An arginine, the second of an adjacent pair on a β-strand, marks the site examined here on a bacterial polymerase beta nucleotidyltransferase domain-containing protein. The binder is a 118-residue nanobody (VHH). All structures and outcomes described here are computed predictions, and none is a measurement.

Target sequence: MLQLREQDRHTLQATLARFPEVRRAWVFGSRAAGRARRASDIDLAIEAPALAPARWHDLIEALEQAPVIYRLDVIHLDTLDDPVLKQAILHNRTPL

Starting nanobody sequence: QVQLVESGGGLVRPGGSLRLSCAASGSTFIYFFMGWYRQAPGKQRELVARINIEGNTVYADSVKGRFTISRDNAKNAVYLQMNSLKPEDTAVYYCNADQGPFSVKDYWGQGTQVTVSS

Here is the predicted structure of the unmutated complex.
């Protein structure tokens, strides 16, 4: 599992914390998301059951603008409608 | 040692108001999120309201327009003003403080009973 630089972890945490709808954010393996990318990519699963679709767009935009060195792949766990992928994420996710 | 202490619960008639308060003792840490959850008998604990360090809020649909969350960062305290109370609001209300979305560690109060009854 890719570990973040502490600076980048803080930046991502501060970005997500702008959204009170967010309960937790998890890192999961790129293979669970169907990606073959290497250590420079980060797969995030966002647990935010109260987050409306327009707010999801705002969250994604905020994450894309965050000054971190990683390319982010972000999934809204609560609305994921692929049960195989959701199960894989739940089994392979880790807190940061 | 951090402890969250709720106060302000009680018995109130339908249409009445209560104000819940919660303060974190034993720490000067300012939490990213503070909030209120509630649990009625036989039901799962559900979100009522959450507030981040900047004052942005989210509410459960069932309480929007009736409840207002606020916080005092200097006191590490969170408040819930509950107006137009209904019997359906009867529950144990729990204060929550959270160190951020990547943290596995958050803190919960003991709960305070709110009862709305004729």
């Amino acid at each position: 599992m890719l570990q973040l630089r502490e600076q980048d972890r803080h930046t991502l945490q501060a970005t997500l914390a702008r959204f009170p709808e967010v309960r937790r954010a998890w890192v999961f393996g790129s293979r669970a998301a169907g990606r073959a990318r290497r250590a420079s990519d980060i797969d995030l699963a966002i647990e935010a059951p109260a987050l409306a679709p327009a707010r999801w767009h705002d969250l994604i935009e905020a994450l894309e603008q965050a000054p971190v060195i990683y390319r982010l792949d972000v999934i809204h766990l609560d609305t994921l409608d692929d049960p195989v992928l959701k199960q894989a994420i739940l089994h392979n996710r880790t807190p940061l | 040692q951090v402890q969250l202490v709720e106060s302000g619960g009680g018995l109130v008639r339908p249409g009445g108001s209560l104000r819940l308060s919660c303060a974190a003792s034993g720490s000067t840490f300012i939490y990213f999120f503070m909030g209120w959850y509630r649990q009625a008998p036989g039901k799962q604990r559900e979100l009522v309201a959450r507030i981040n360090i900047e004052g942005n809020t989210v509410y459960a649909d069932s309480v929007k327009g009736r409840f207002t969350i606020s916080r005092d960062n200097a006191k590490n305290a969170v408040y819930l003003q509950m107006n137009s109370l209904k019997p359906e609001d009867t529950a144990v209300y729990y204060c929550n403080a959270d160190q951020g979305p990547f943290s596995v560690k958050d803190y919960w109060g003991q709960g305070t009973q709110v009862t709305v009854s004729s």

Numbering runs sequentially along each chain and follows no antibody scheme. In the starting model, the nanobody's CDR3 loop lies against that arginine, Arg24, and an adjoining target helix, while CDR1 and CDR2 meet the target between Gln13 and Val22. Each trial modifies the best design so far, called the current lead, and is compared with it.

## Trial 1: F32I, N52D, N56S

F32I, N52D and N56S together bring a predicted impairment of binding. In the current lead, binder Phe32 rests on target Gln13 and Ala17, Asn52 hydrogen-bonds to the Ala17 backbone, and Asn56 lies against target Pro20. The variant cannot be placed reliably. Aspartate lacks asparagine's hydrogen-bond donor, which may matter, but the substitutions cannot be separated.

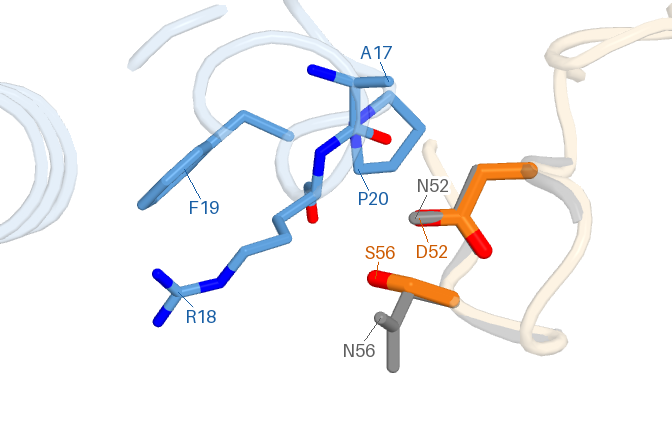
N52D and N56S are overlaid on the earlier pose near target Ala17 to Pro20, with old side chains gray, new ones orange and target residues blue. In every panel, a dashed line is a polar contact in that particular model; only those that persist from model to model count as bonds in the text.

## Trial 2: T28S

With T28S, predicted affinity for the target worsens. Binder Thr28, in CDR1, has no persistent contact with the target, yet removing its methyl group leaves the binding mode uncertain. The contacts do not explain this result.

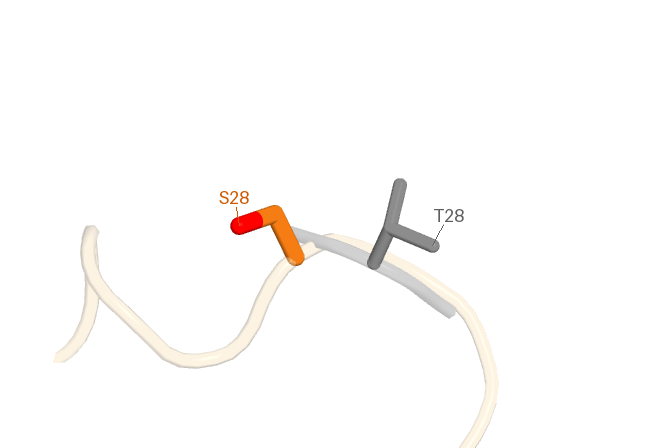
T28S is overlaid on the earlier pose, with no target residue near enough to draw.

## Trial 3: F32W, P101L, V104F

For the F32W, P101L and V104F variant, the computed strength of binding shrinks sharply. Binder Pro101 sits among target Gln13, Leu16 and Arg24, its backbone hydrogen-bonded to that of Ala25. Binder Phe32 meets the helix, and Val104 meets target Pro95. Every replacement is larger and no dependable pose emerges, so crowding is a plausible cause.

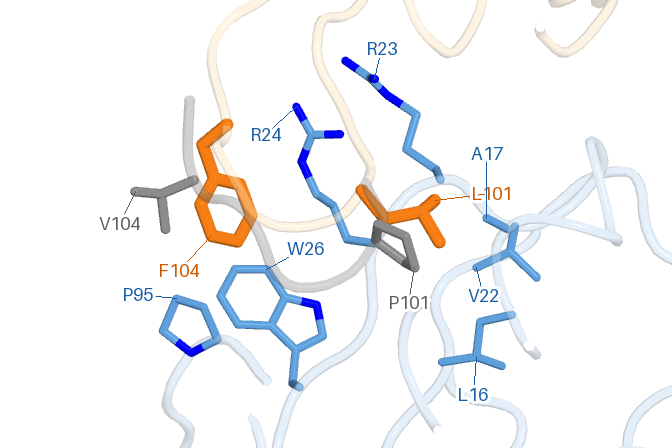
P101L and V104F are shown with target residues including Leu16, Arg24, Trp26 and Pro95.

## Trial 4: N56G, V58P, P101V

After N56G, V58P and P101V, modelled affinity is greatly diminished versus the current lead. Binder Asn56 and Val58 originally cover target Pro20, and Pro101 adjoins the target strand; the variant has no well-defined position. Glycine adds flexibility and proline restricts it, so the set may disturb the backbones of both CDR2 and CDR3.

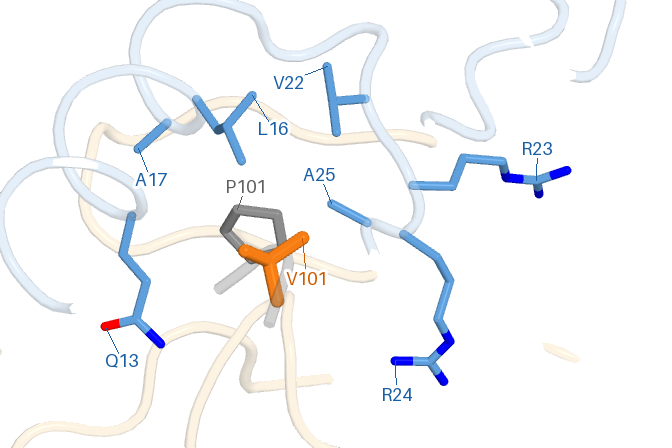
P101V is shown with target Gln13, Leu16, Ala17 and Val22 to Ala25.

## Trial 5: D106Y

The binder bearing D106Y is predicted to engage the target far less tightly than the current lead does. Asp106, in CDR3, forms a salt bridge with target Arg24. Tyrosine is bulky and neutral, and the variant finds no reliable placement. The result suggests that this arginine favors an acidic partner.

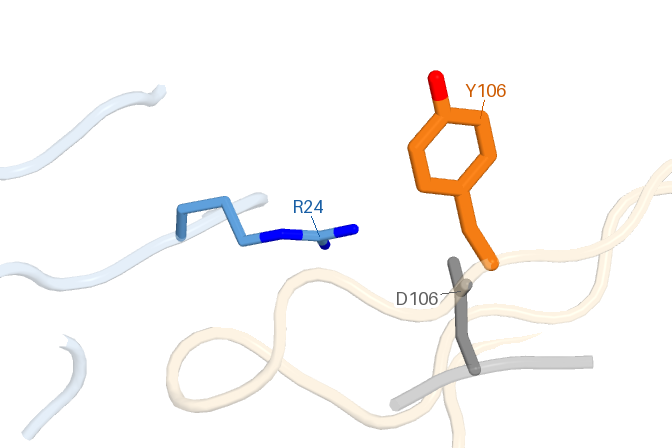
D106Y is shown with target Arg24.

## Trial 6: G100R, P101M, F102Y

Grafting G100R, P101M and F102Y onto the current lead greatly loosens its modelled grip on the target. Binder Gly100 grazes target Gln13 and Arg24, Pro101 lies along the strand, and Phe102 occupies a largely nonpolar patch that includes target Leu12, Leu16, Ala25 and Leu96. The new pose is unresolved. Positive charge near Arg24, loss of the proline ring and a hydroxyl among leucines could each contribute.

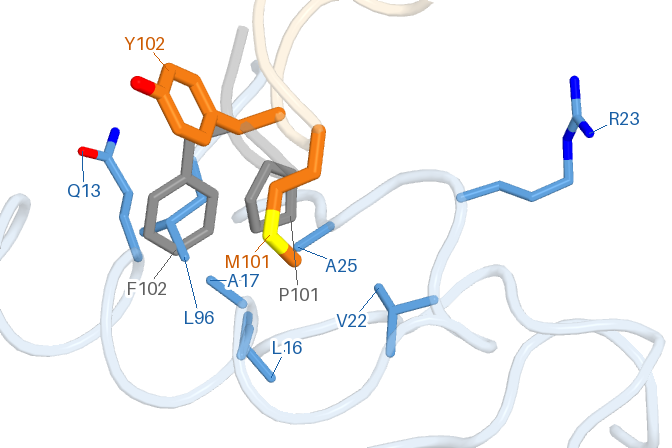
P101M and F102Y are shown with target residues including Gln13, Leu16, Ala25 and Leu96.

## Trial 7: F33Y, R50Y, D106Y

F33Y, R50Y and D106Y produce a large predicted impairment. In the current lead, binder Phe33 contacts target Ala17, Phe19 and Pro20, while binder Arg50 hydrogen-bonds to the backbone of Pro20 and Val22. The variant yields no trustworthy arrangement. Because D106Y is already very damaging alone, little can be concluded about the other tyrosines.

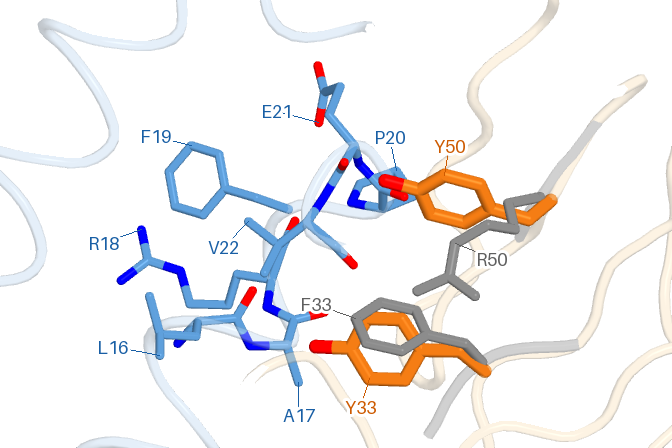
R50Y and F33Y are overlaid on the earlier pose beside target Leu16 to Val22.

## Trial 8: R50Y, N52Y, G100Q

With R50Y, N52Y and G100Q, expected affinity worsens substantially. Binder Arg50 and Asn52 both hydrogen-bond to the target backbone, whereas Gly100 makes only marginal contact. Rigid aromatic rings may be unable to reproduce those bonds, although the variant's pose is uncertain and no substitution is isolated.

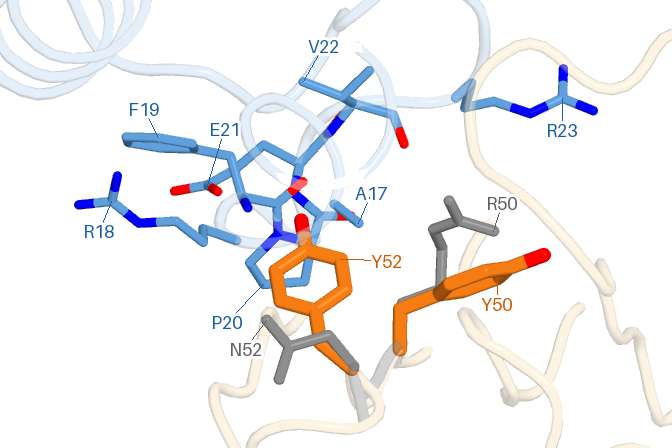
R50Y and N52Y are overlaid on the earlier pose beside target Ala17 to Arg23.

## Trial 9: N52K

For the N52K variant, predicted binding strength falls steeply. The short amide of binder Asn52 reaches the backbone of target Ala17, and with lysine there the complex is no longer well defined. Lysine can also donate hydrogen bonds, so its length or charge is the likelier problem. The earlier variants containing aspartate or tyrosine here are consistent with a preference for asparagine.

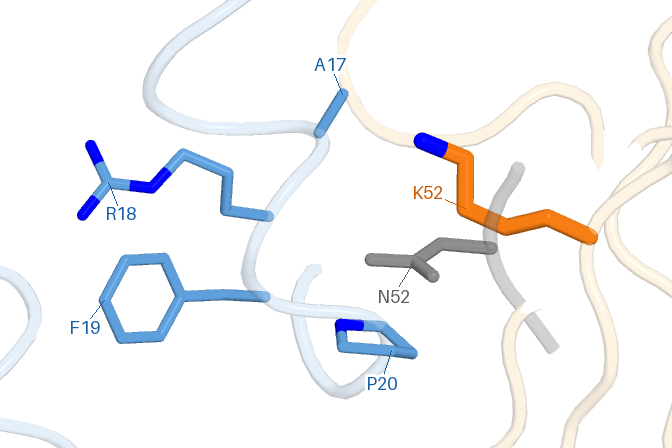
N52K is shown with target Ala17, Arg18, Phe19 and Pro20.

## Trial 10: V58D

V58D leaves computed affinity much diminished versus the current lead. Binder Val58 lies against target Pro20 and Glu21, while the aspartate variant lacks a dependable pose. The substitution probably gives up nonpolar contact with the proline ring and brings negative charge close to the glutamate.

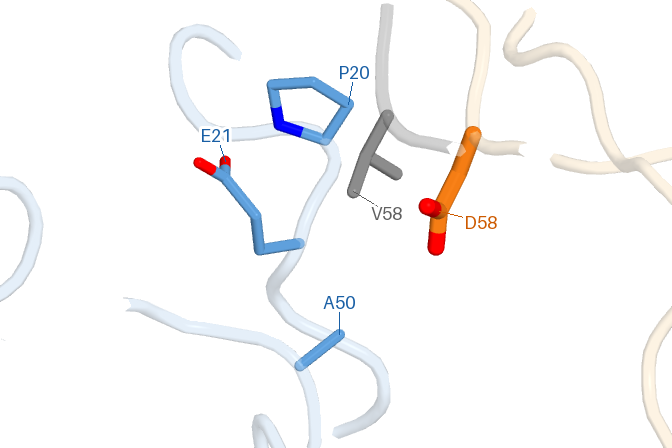
V58D is shown with target Pro20, Glu21 and Ala50.

## Trial 11: N56E, V104D, D106E

The binder bearing N56E, V104D and D106E is predicted to engage the target more tightly than the current lead, still the starting design, does. Binder Glu56 keeps the contact with target Pro20. Position 104 trades packing against target Pro95 for a light touch on Arg24, and position 106 trades its Arg24 salt bridge for slight contact with target Arg23.

These contacts do not account for the gain, though added negative charge may suit the arginine-rich surface. All three substitutions are carried forward, with their individual effects unknown.

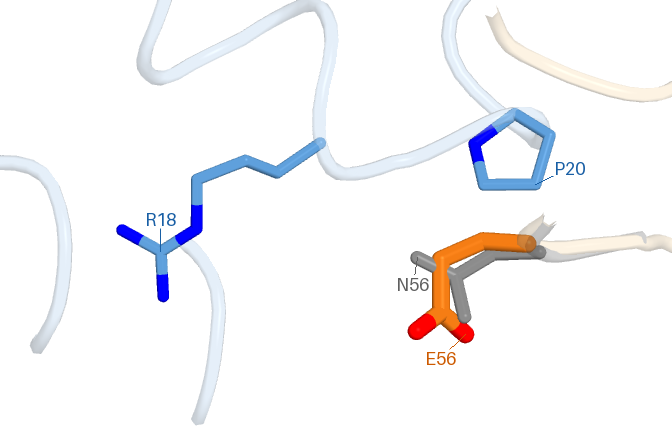
N56E is shown with target Arg18 and Pro20.

## Trial 12: E54K

Grafting E54K onto the current lead improves its predicted grip on the target. Neither glutamate nor lysine at this CDR2 position makes lasting contact, but the pose shifts. Binder Leu47, Arg50 and Asp104 gain packing against target Pro49, Arg23 and Trp26, respectively, while binder Phe33 leaves Ala17, Phe19 and Pro20. The benefit of the charge reversal therefore appears indirect. Lys54 is carried forward.

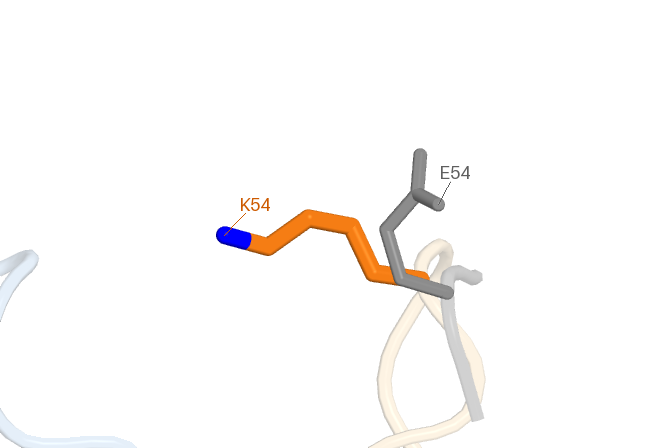
E54K is shown with the old binder overlaid on the new pose and no target residue near enough to draw.

## Trial 13: E106L

E106L causes a large predicted impairment of binding. In the shifted pose, binder Glu106 forms salt bridges with target Arg23 and Arg24, which leucine only brushes. Binder Leu47 also loses target Pro49, and Val58 loses Pro20. A new hydrogen bond from the binder's Gly100 backbone to Arg24 evidently fails to compensate. Together with D106Y, this points to negative charge as the important property at position 106.

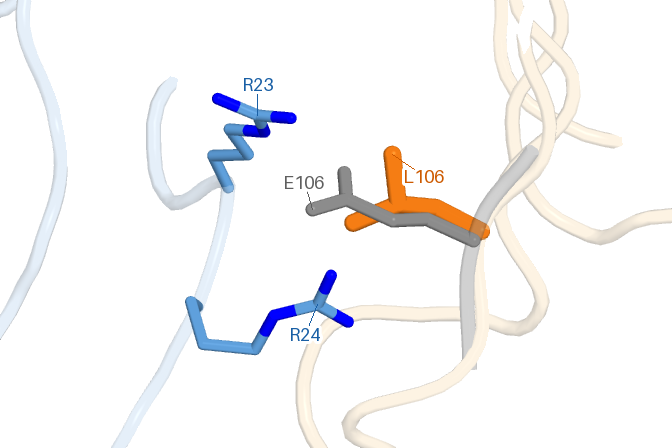
E106L is shown with target Arg23 and Arg24.

## Trial 14: Y59H

With Y59H, modelled affinity is roughly maintained. Tyrosine and histidine at this CDR2 position both make only glancing contact with target Ala50, which suggests that neither ring contributes much. The current lead keeps Tyr59.

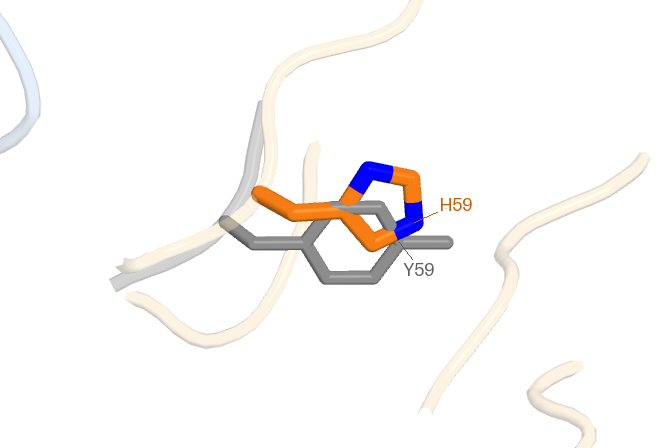
Y59H is shown with no target residue close enough to draw.

## Trial 15: P101S

For the P101S variant, the expected strength of binding shrinks drastically. Binder Pro101 now rests on target Val22 and Arg24 and retains its backbone hydrogen bond with Ala25. Serine could form the same bond in principle, yet the variant cannot be positioned with confidence. Changed alone here, proline appears to matter for its nonpolar ring, its restraint on the CDR3 backbone, or both.

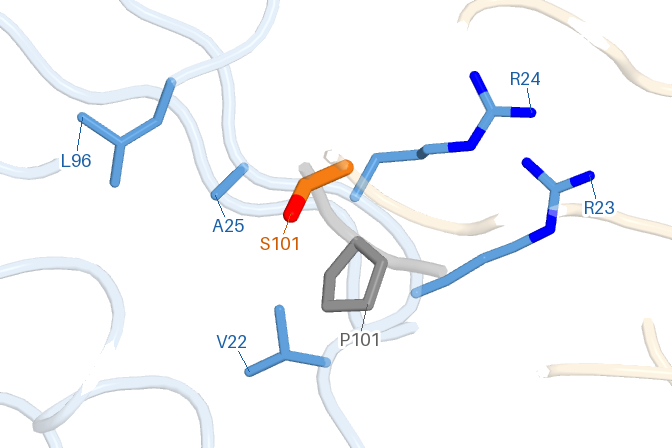
P101S is overlaid on the earlier pose near target Val22 to Ala25 and Leu96.

## Trial 16: K105V

After K105V, predicted affinity is improved over the current lead. Both side chains at this CDR3 position only skim target Arg24, so the contacts offer no direct explanation. Removing a positive charge near the arginine may ease repulsion, and valine may also favor an extended backbone. Val105 is carried forward.

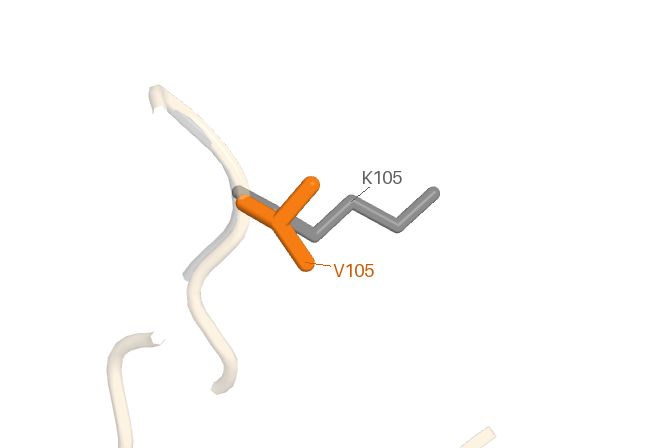
K105V is shown with no target residue within drawing range.

## Trial 17: Y59G, P101T, S103A

The binder bearing Y59G, P101T and S103A is computed to engage the target far less tightly than the current lead does. Binder Tyr59 is peripheral, whereas Pro101 and Ser103 hydrogen-bond through their backbones to target Ala25 and Arg24. No reliable pose remains. Given P101S, loss of proline is a likely contributor, but the other substitutions cannot be excluded.

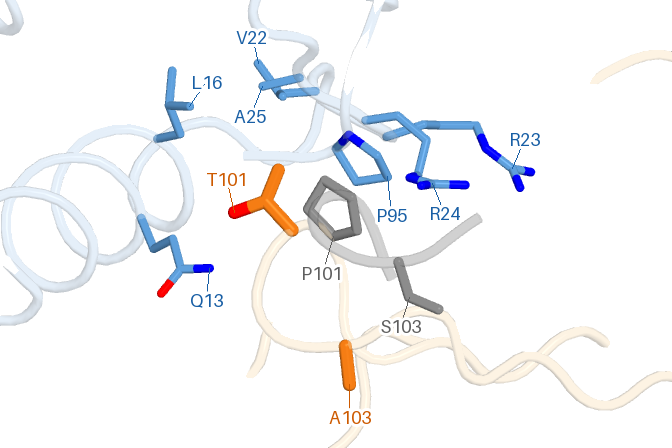
P101T and S103A are shown with target residues including Val22, Arg24, Ala25 and Pro95.

## Trial 18: F33V

Grafting F33V onto the current lead leaves its predicted grip essentially unchanged. Binder Phe33 has had no stable target contact since the pose shifted, and valine makes none either. Binder Arg50 loses its hydrogen bond to the target Val22 backbone without evident cost. The substitution is not retained.

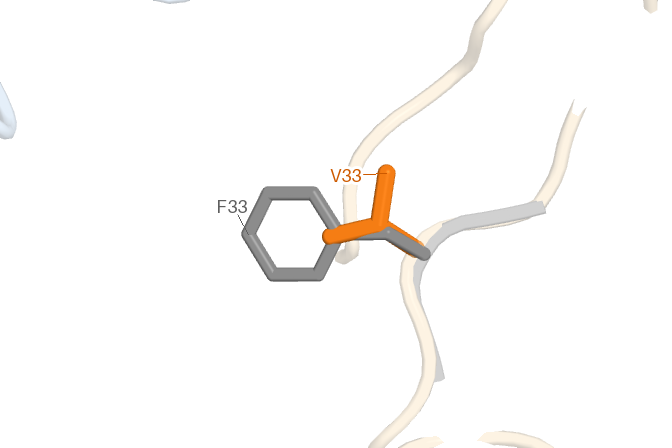
F33V is shown with no target residue near enough to include.

## The resulting design

The best design is the one from trial 16, carrying E54K, N56E, V104D, K105V and D106E. It is predicted to bind far better than the starting nanobody, and its interface is modelled with confidence.

Final sequence: QVQLVESGGGLVRPGGSLRLSCAASGSTFIYFFMGWYRQAPGKQRELVARINIKGETVYADSVKGRFTISRDNAKNAVYLQMNSLKPEDTAVYYCNADQGPFSDVEYWGQGTQVTVSS

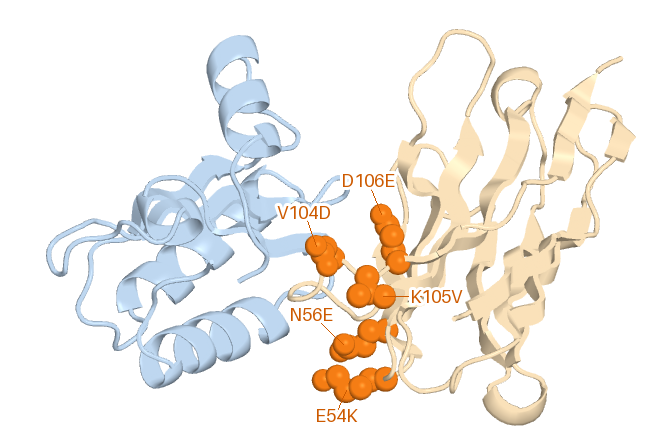
The whole final complex is shown with the target pale blue, the binder pale orange and the side chains that differ from the start as orange spheres.

## What the target favors

The predictions favor an interface carried by CDR3. Binder Pro101 packs against target Val22 and Arg24 and pairs with the Ala25 backbone, while the backbone of binder Ser103 bonds to Arg24. Binder Phe102, never varied alone, supplies a nonpolar ring for target Gln13, Leu16, Ala25 and Leu96. Position 106 calls for an acidic side chain facing target Arg23 and Arg24. Nearby, valine is preferred to lysine at 105, and binder Asp104 is accommodated against target Trp26 and Pro95.

Outside CDR3, the models favor nonpolar Val58 against target Pro20 and retention of binder Asn52, although the latter is not among the final contacts. Binder Arg50 and framework Tyr37 meet target Arg23, and framework Leu47 meets target Pro49. Lysine is preferred to glutamate at binder position 54 without steady contact, while positions 33 and 59 tolerate valine and histidine, respectively, in the shifted pose.

The predictions argue most strongly against replacing binder Pro101, placing a bulky neutral residue at 106, or introducing aspartate at 58 or lysine at 52. They also disfavor serine at 28, so a position without target contacts is not necessarily free to change.